Designing a minibinder against the periplasmic divalent cation tolerance protein of Lentisphaera

Target sequence: MLLVYTPCSSKEEAKFIASSLLKEGLIACANIIPNINSLYVWEGIVKDEEEFLLFAKCKEENKQGVEDRITELHSYECPCILQFSPTKTNTPFEAWLNNQ

Starting binder sequence: DPPRRHRMSLEKLIRRLAEILEFLEEGDEEDNDFLFRLAEAYLEQLEEYIESGDGNPFARAFLRAARRRLRAARRRFREQRR

Here is the predicted structure of the unmutated complex.
């Protein structure tokens, strides 16, 4: 399985993306973490912006489809979309995820 | 401007708003309030495009149709909750 990480501009956008991916069978479940701080340097200044993190779980076979769909749905021109392999997943949860 | 924060193009905005409206018209979600809020936010962005002169005749027609579709979806959703 893969963990999918993508910050969104609003909670509503994060929910829309998650709901769309769920309906299309691309992800098994998602969490939305509100009110994250996104810090980065732009033109020599540290920026601090509020975002909403979509954190989803999918089958590895769906990795490219998930990236493509998030790119289409996301309001950003260049969204951050990261995918991670967990070191270990507890067996009952992994079995459930693989049947989604 | 940081690249990831650029405003959606007019074409992408129209496509996203159309998808949200289709989602609402299918009507299967327990909680659609976030979709109504997102649609309103994108309608406001579309209005800004048109008011700034960056719109076109298709965008104007789409805005009118989108408002009608959103109102109709809102009415149906309220009736289903009663």
């Amino acid at each position: 399985m893969l963990l999918v990480y993508t910050p969104c501009s609003s909670k509503e956008e994060a929910k829309f993306i998650a709901s769309s991916l769920l309906k299309e069978g691309l992800i098994a479940c998602a969490n939305i973490i509100p009110n994250i701080n996104s810090l980065y340097v732009w033109e020599g200044i540290v920026k601090d912006e509020e975002e909403f993190l979509l954190f989803a779980k999918c089958k590895e076979e769906n990795k490219q489809g998930v990236e493509d769909r998030i790119t289409e749905l996301h309001s950003y021109e260049c969204p951050c979309i990261l995918q991670f392999s967990p070191t270990k997943t507890n067996t009952p949860f992994e079995a459930w995820l693989n049947n989604q | 401007d940081p690249p990831r924060r650029h405003r959606m193009s007019l074409e992408k905005l129209i496509r996203r708003l159309a998808e949200i409206l289709e989602f609402l018209e299918e009507g299967d979600e327990e909680d659609n309030d976030f979709l109504f809020r997102l649609a309103e936010a994108y309608l406001e962005q579309l209005e800004e495009y048109i008011e700034s002169g960056d719109g076109n005749p298709f965008a104007r027609a789409f805005l009118r149709a989108a408002r009608r579709r959103l109102r109709a979806a809102r009415r149906r959703f309220r009736e289903q909750r009663r």

The site on this Lentisphaera protein includes a helical face running from Glu12 through Phe16 to Lys23, a second helix bearing Arg69 to Leu73, the loop from His74 to Pro79, and strands carrying Tyr40, Trp42, Glu49 and Glu51. The binder meets it with an N-terminal loop and two helices. Nothing here rests on binding measurements; every structure and outcome is predicted.

Each candidate is made from, and compared with, the best design so far, called the baseline.

1. Q: Leu38, in the binder's second helix, rests against the target's Glu12, Glu13 and Phe16. What follows from mutating leucine 38 to methionine? A: A large predicted loss, so leucine stays. The binder can no longer be placed reliably, leaving no new contacts to read. A longer, more flexible chain may fit this surface less well than branched leucine.

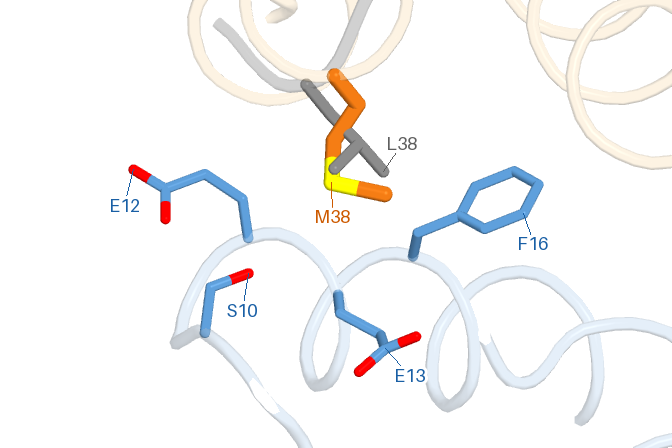
Leucine 38 to methionine, with the old side chain gray, the new one orange, and target Glu12, Glu13 and Phe16 blue. Here and below, any dashes link polar atoms that lie close in one sampled model; the text counts only contacts that most of the models share.

2. Q: At the same contact with target Glu12, Glu13 and Phe16, how does leucine 38 to alanine fare? A: It is expected to hurt greatly and is dropped. The binding arrangement is again uncertain. Alanine is probably too short to cover the surface that leucine covers.

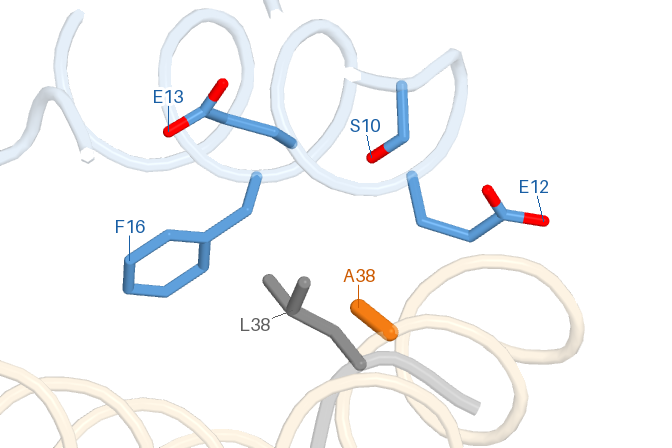
Leucine 38 to alanine, beside target Glu12, Glu13 and Phe16.

3. Q: Met8, in the binder's N-terminal loop, lies against target Ser75. What does methionine 8 to leucine do? A: It brings a predicted loss, and methionine stays. No dependable model of the complex emerges, so it is only a guess that this spot needs methionine's reach and flexibility.

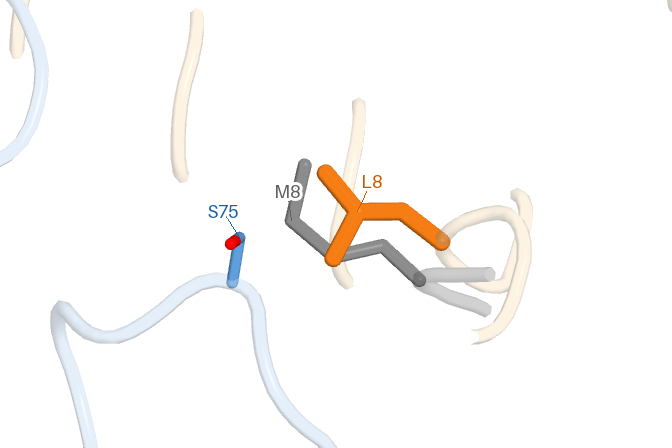
Methionine 8 to leucine, beside target Ser75.

4. Q: Phe34, in the binder's second helix, presses on target Glu12, Lys15 and Phe16. What is the effect of phenylalanine 34 to glutamine? A: The predicted loss is large, and the baseline stands. The binder finds no well-defined placement. A polar amide probably cannot replace a broad ring against Phe16 and the carbon stems of its charged neighbours.

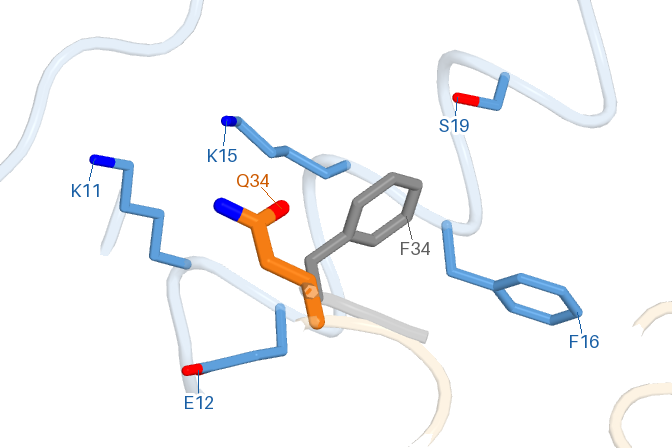
Phenylalanine 34 to glutamine, with target Glu12, Lys15 and Phe16.

5. Q: The binder's loop residue Pro3 grazes target Cys78, while Phe23, in its first helix, lies on target Phe16, Ser19 and Lys23. What happens with proline 3 to aspartate and phenylalanine 23 to aspartate together? A: The pair is expected to help, and both enter the baseline. Asp3 has no consistent partner, and Asp23 only brushes target Phe16, Ser20 and Lys23. Binder Arg16 gains a hydrogen bond to the backbone of target Leu73, while binder Pro2 and Arg5 lose touch with target Tyr40 and Tyr76, respectively. These contacts do not explain the gain, and neither mutation can be credited alone.

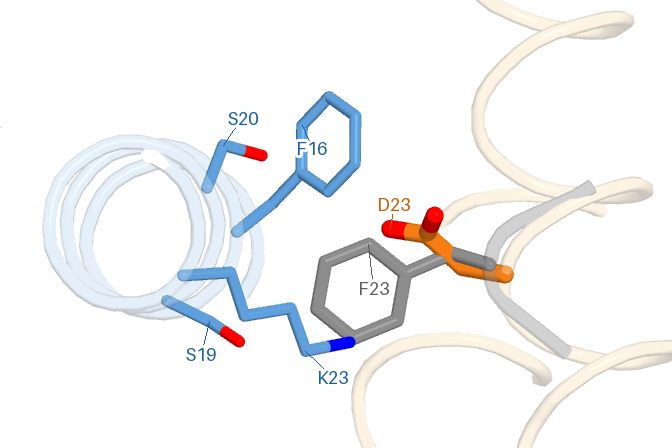
Phenylalanine 23 to aspartate, with target Phe16, Ser19, Ser20 and Lys23.

6. Q: Asp1, at the binder's tip, makes no lasting contact with the target. How does aspartate 1 to serine turn out? A: It gives a predicted gain and is kept. Ser1 forms backbone hydrogen bonds with target Ser38 and Glu51 and leans on Tyr76. Binder Pro2 regains target Tyr40, and binder Asp3 meets target Tyr76 and hydrogen-bonds to the Glu77 backbone. Removing a negative charge near Glu51 may let the whole tip settle.

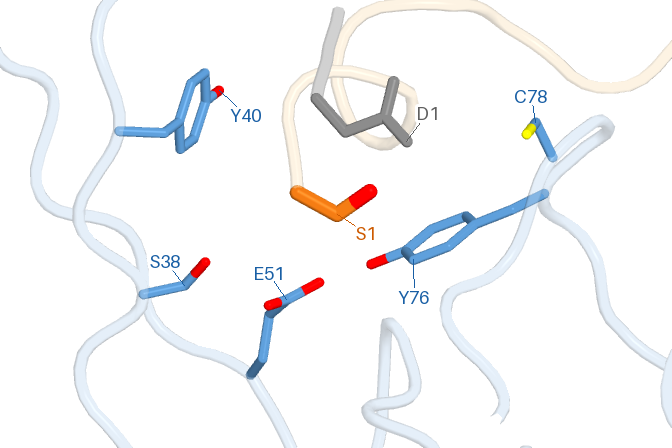
Aspartate 1 to serine, with target Ser38, Tyr40, Glu51 and Tyr76.

7. Q: Arg16, in the binder's first helix, touches target Leu73 and hydrogen-bonds to the Glu72 backbone. What comes of arginine 16 to leucine? A: A predicted gain, which is carried forward. Leu16 keeps the Leu73 contact without the hydrogen bond. Leucine plausibly suits this nonpolar neighbour, and it removes a positive charge that sits near target Arg69 in the starting design.

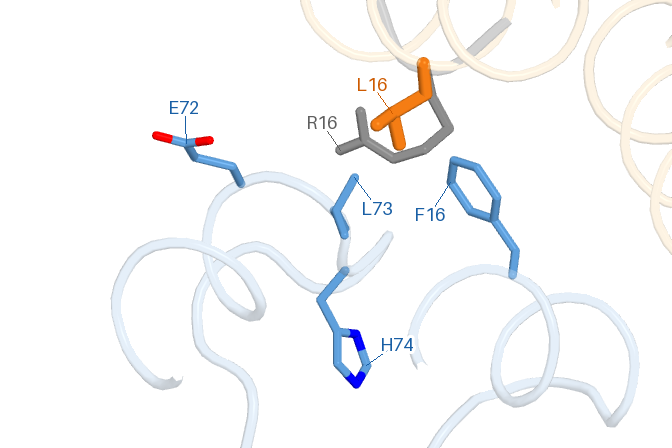
Arginine 16 to leucine, near target Glu72 and Leu73.

8. Q: Ala41, in the binder's second helix, has no regular partner on the target. What does alanine 41 to glutamine bring? A: Essentially no predicted change, so alanine remains. Gln41 just reaches target Ser10, and a salt bridge appears between binder Asp28 and target Lys23. Position 41 seems peripheral to the interface.

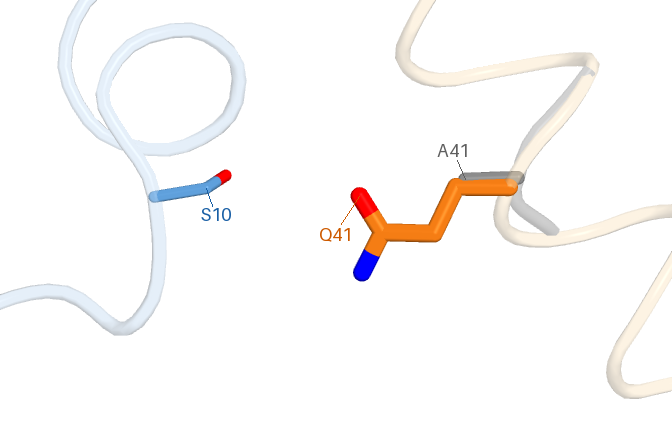
Alanine 41 to glutamine, near target Ser10.

9. Q: Glu29, in the loop between the binder's helices, forms a salt bridge with target Lys23. How does glutamate 29 to isoleucine fare? A: It is expected to help and joins the baseline. Ile29 only skims target Ser19 and Lys23, but binder Glu26 and Asp28 now form salt bridges with that lysine. The benefit may come from this regrouping of acids more than from isoleucine's own contacts.

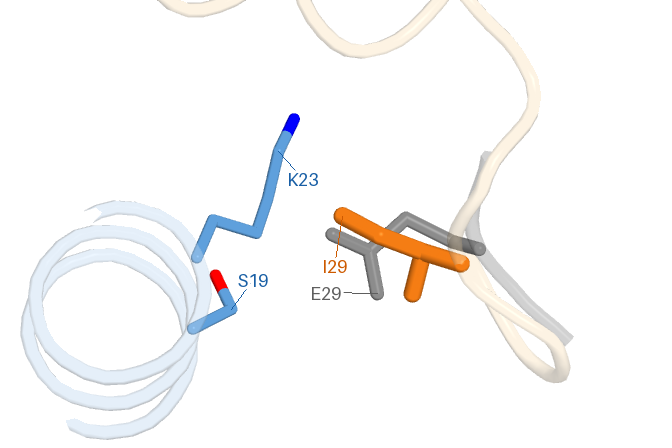
Glutamate 29 to isoleucine, near target Ser19 and Lys23.

10. Q: Glu19, in the binder's first helix, makes a salt bridge with target Arg69. What results from glutamate 19 to proline? A: This candidate shows a large predicted loss and is set aside. Pro19 touches target Phe16, but the salt bridge is gone, as is binder Arg15's hydrogen bond to the target's Glu72 backbone. Proline, lacking a backbone amide hydrogen, probably also distorts the helix.

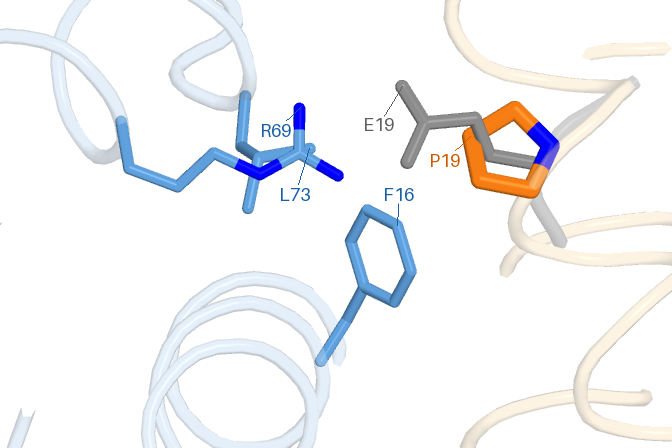
Glutamate 19 to proline, with target Phe16, Arg69 and Leu73.

11. Q: Binder Asp3 now rests on target Tyr76 and Cys78 and hydrogen-bonds to the backbone of Glu77 and Cys78. What about aspartate 3 to threonine? A: The prediction is about level, and aspartate stays. Thr3 lies against Glu77 and Cys78 and keeps the Cys78 backbone bond, while binder His6 gains a hydrogen bond to target Glu77. Either small polar residue seems to serve.

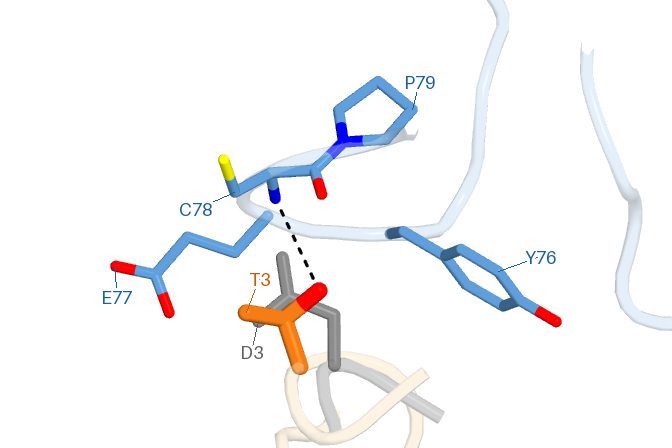
Aspartate 3 to threonine, with target Tyr76, Glu77 and Cys78.

12. Q: Binder Leu38 still sits on target Glu12, Glu13 and Phe16. What does leucine 38 to serine do to this baseline? A: It is expected to hurt, so leucine is retained. Ser38 loses Phe16 and scarcely reaches the glutamates. Binder Phe34 picks up target Ser19, while binder Arg4 stops packing against target Glu49. Taken with methionine and alanine, this suggests that leucine's nonpolar bulk and shape both matter.

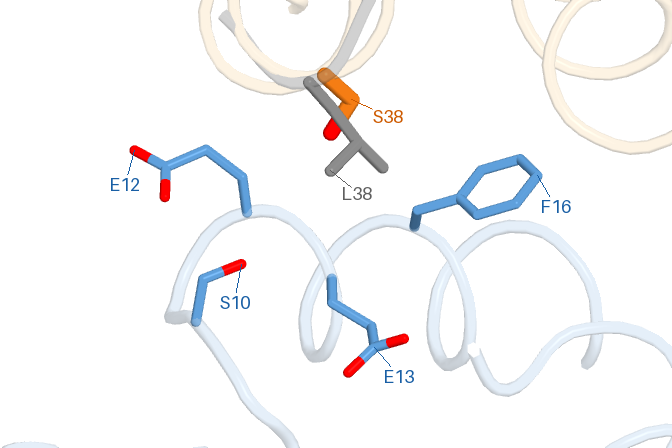
Leucine 38 to serine, beside target Glu12, Glu13 and Phe16.

13. Q: Lys12, in the binder's first helix, hydrogen-bonds to the backbone of target Thr71 and His74. What follows from lysine 12 to isoleucine? A: A predicted loss leaves the baseline as it is. Ile12 makes no persistent target contact. Lysine's long chain and amino group likely suit the free carbonyls at the end of the target helix, to which isoleucine's side chain cannot bond.

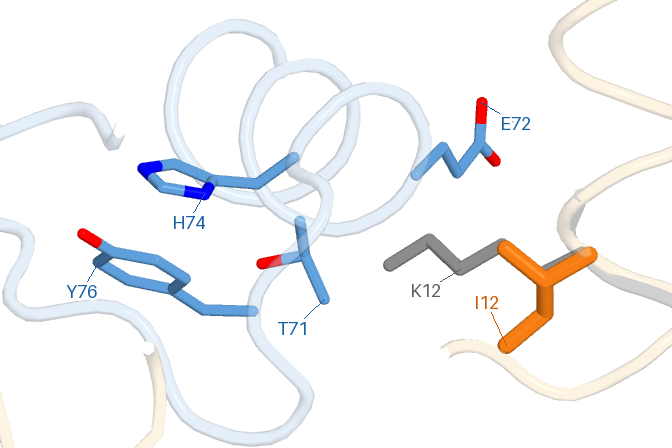
Lysine 12 to isoleucine, near target Thr71 and His74.

14. Q: With binder Phe34 against target Glu12, Lys15 and Phe16, how does phenylalanine 34 to tyrosine compare? A: It is predicted to be roughly neutral and is not adopted. Tyr34 preserves those contacts and adds a hydrogen bond to target Ser19. Set beside the glutamine result, this points to the aromatic ring as the useful feature.

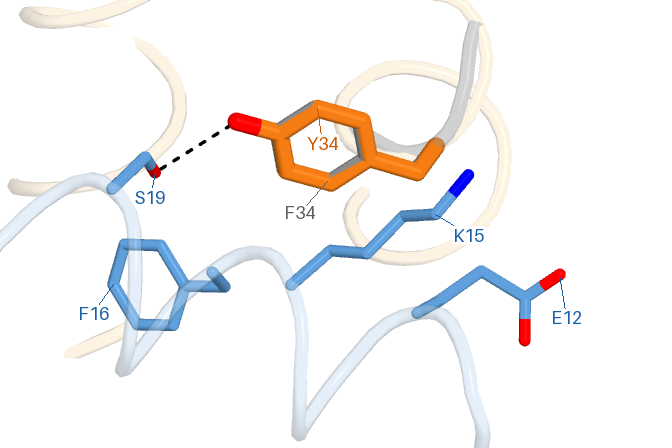
Phenylalanine 34 to tyrosine, with target Glu12, Lys15, Phe16 and Ser19.

15. Q: Binder Leu16 rests against target Leu73. What is the effect of leucine 16 to tyrosine? A: It is expected to hurt badly, and leucine stays. Tyr16 spreads over target Glu72 to Ser75, hydrogen-bonding to the backbone of Glu72, Leu73 and His74. Binder Arg4 gains a salt bridge with target Glu49, but binder Lys12 loses its bond to target Thr71. Despite its added contacts, the bulky ring may crowd the helix end where Lys12 attaches.

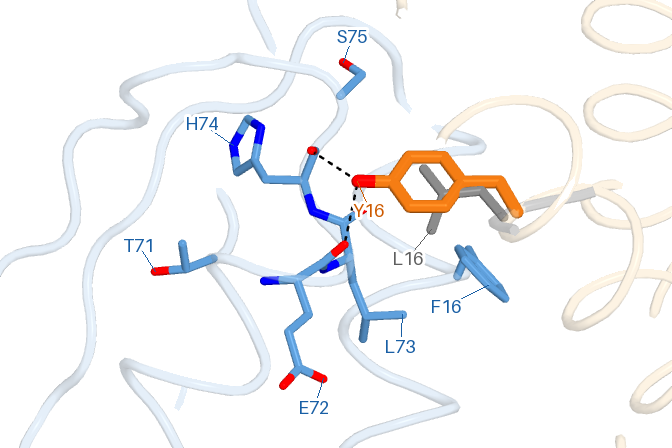
Leucine 16 to tyrosine, with target Thr71, Glu72, Leu73, His74 and Ser75.

16. Q: Binder Asp23 by now forms a salt bridge with target Lys23. What comes of aspartate 23 to serine? A: Little predicted difference, so aspartate remains. Ser23 has only a glancing contact with Lys23. The bridge may be dispensable because binder Glu26 and Asp28 also engage that lysine.

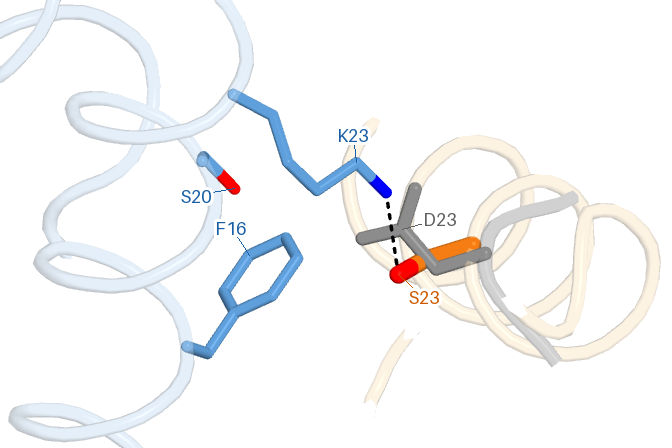
Aspartate 23 to serine, near target Phe16, Ser20 and Lys23.

The best design overall is candidate 9. It combines aspartate 1 to serine, proline 3 to aspartate, arginine 16 to leucine, phenylalanine 23 to aspartate and glutamate 29 to isoleucine. Its predicted gain over the start is large, and its interface is modelled with confidence.

Final binder sequence: SPDRRHRMSLEKLIRLLAEILEDLEEGDIEDNDFLFRLAEAYLEQLEEYIESGDGNPFARAFLRAARRRLRAARRRFREQRR

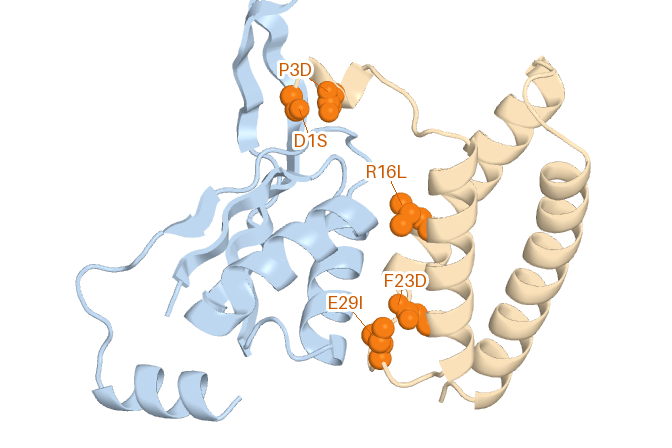
The whole final complex, with the target pale blue, the binder pale orange, and side chains that differ from the start as orange spheres.

Against this target, the predictions favor nonpolar cover around its Phe16: leucine at binder position 38 and an aromatic ring at 34, alongside the binder's untested Ile20 and Leu35. Along the target's Arg69 to Ser75, they favor methionine at binder position 8, lysine at 12 to reach the backbone, leucine at 16 against Leu73, and glutamate at 19 opposite Arg69.

At the binder's tip, serine is preferred to aspartate at position 1, and either aspartate or threonine serves at 3. Acids at binder positions 26 and 28 meet target Lys23, with isoleucine preferred to glutamate at 29 and either aspartate or serine accepted at 23.

The choices predicted to hurt the binder are methionine, alanine or serine at 38, glutamine at 34, leucine at 8, isoleucine at 12, tyrosine at 16, and proline within the helix at 19.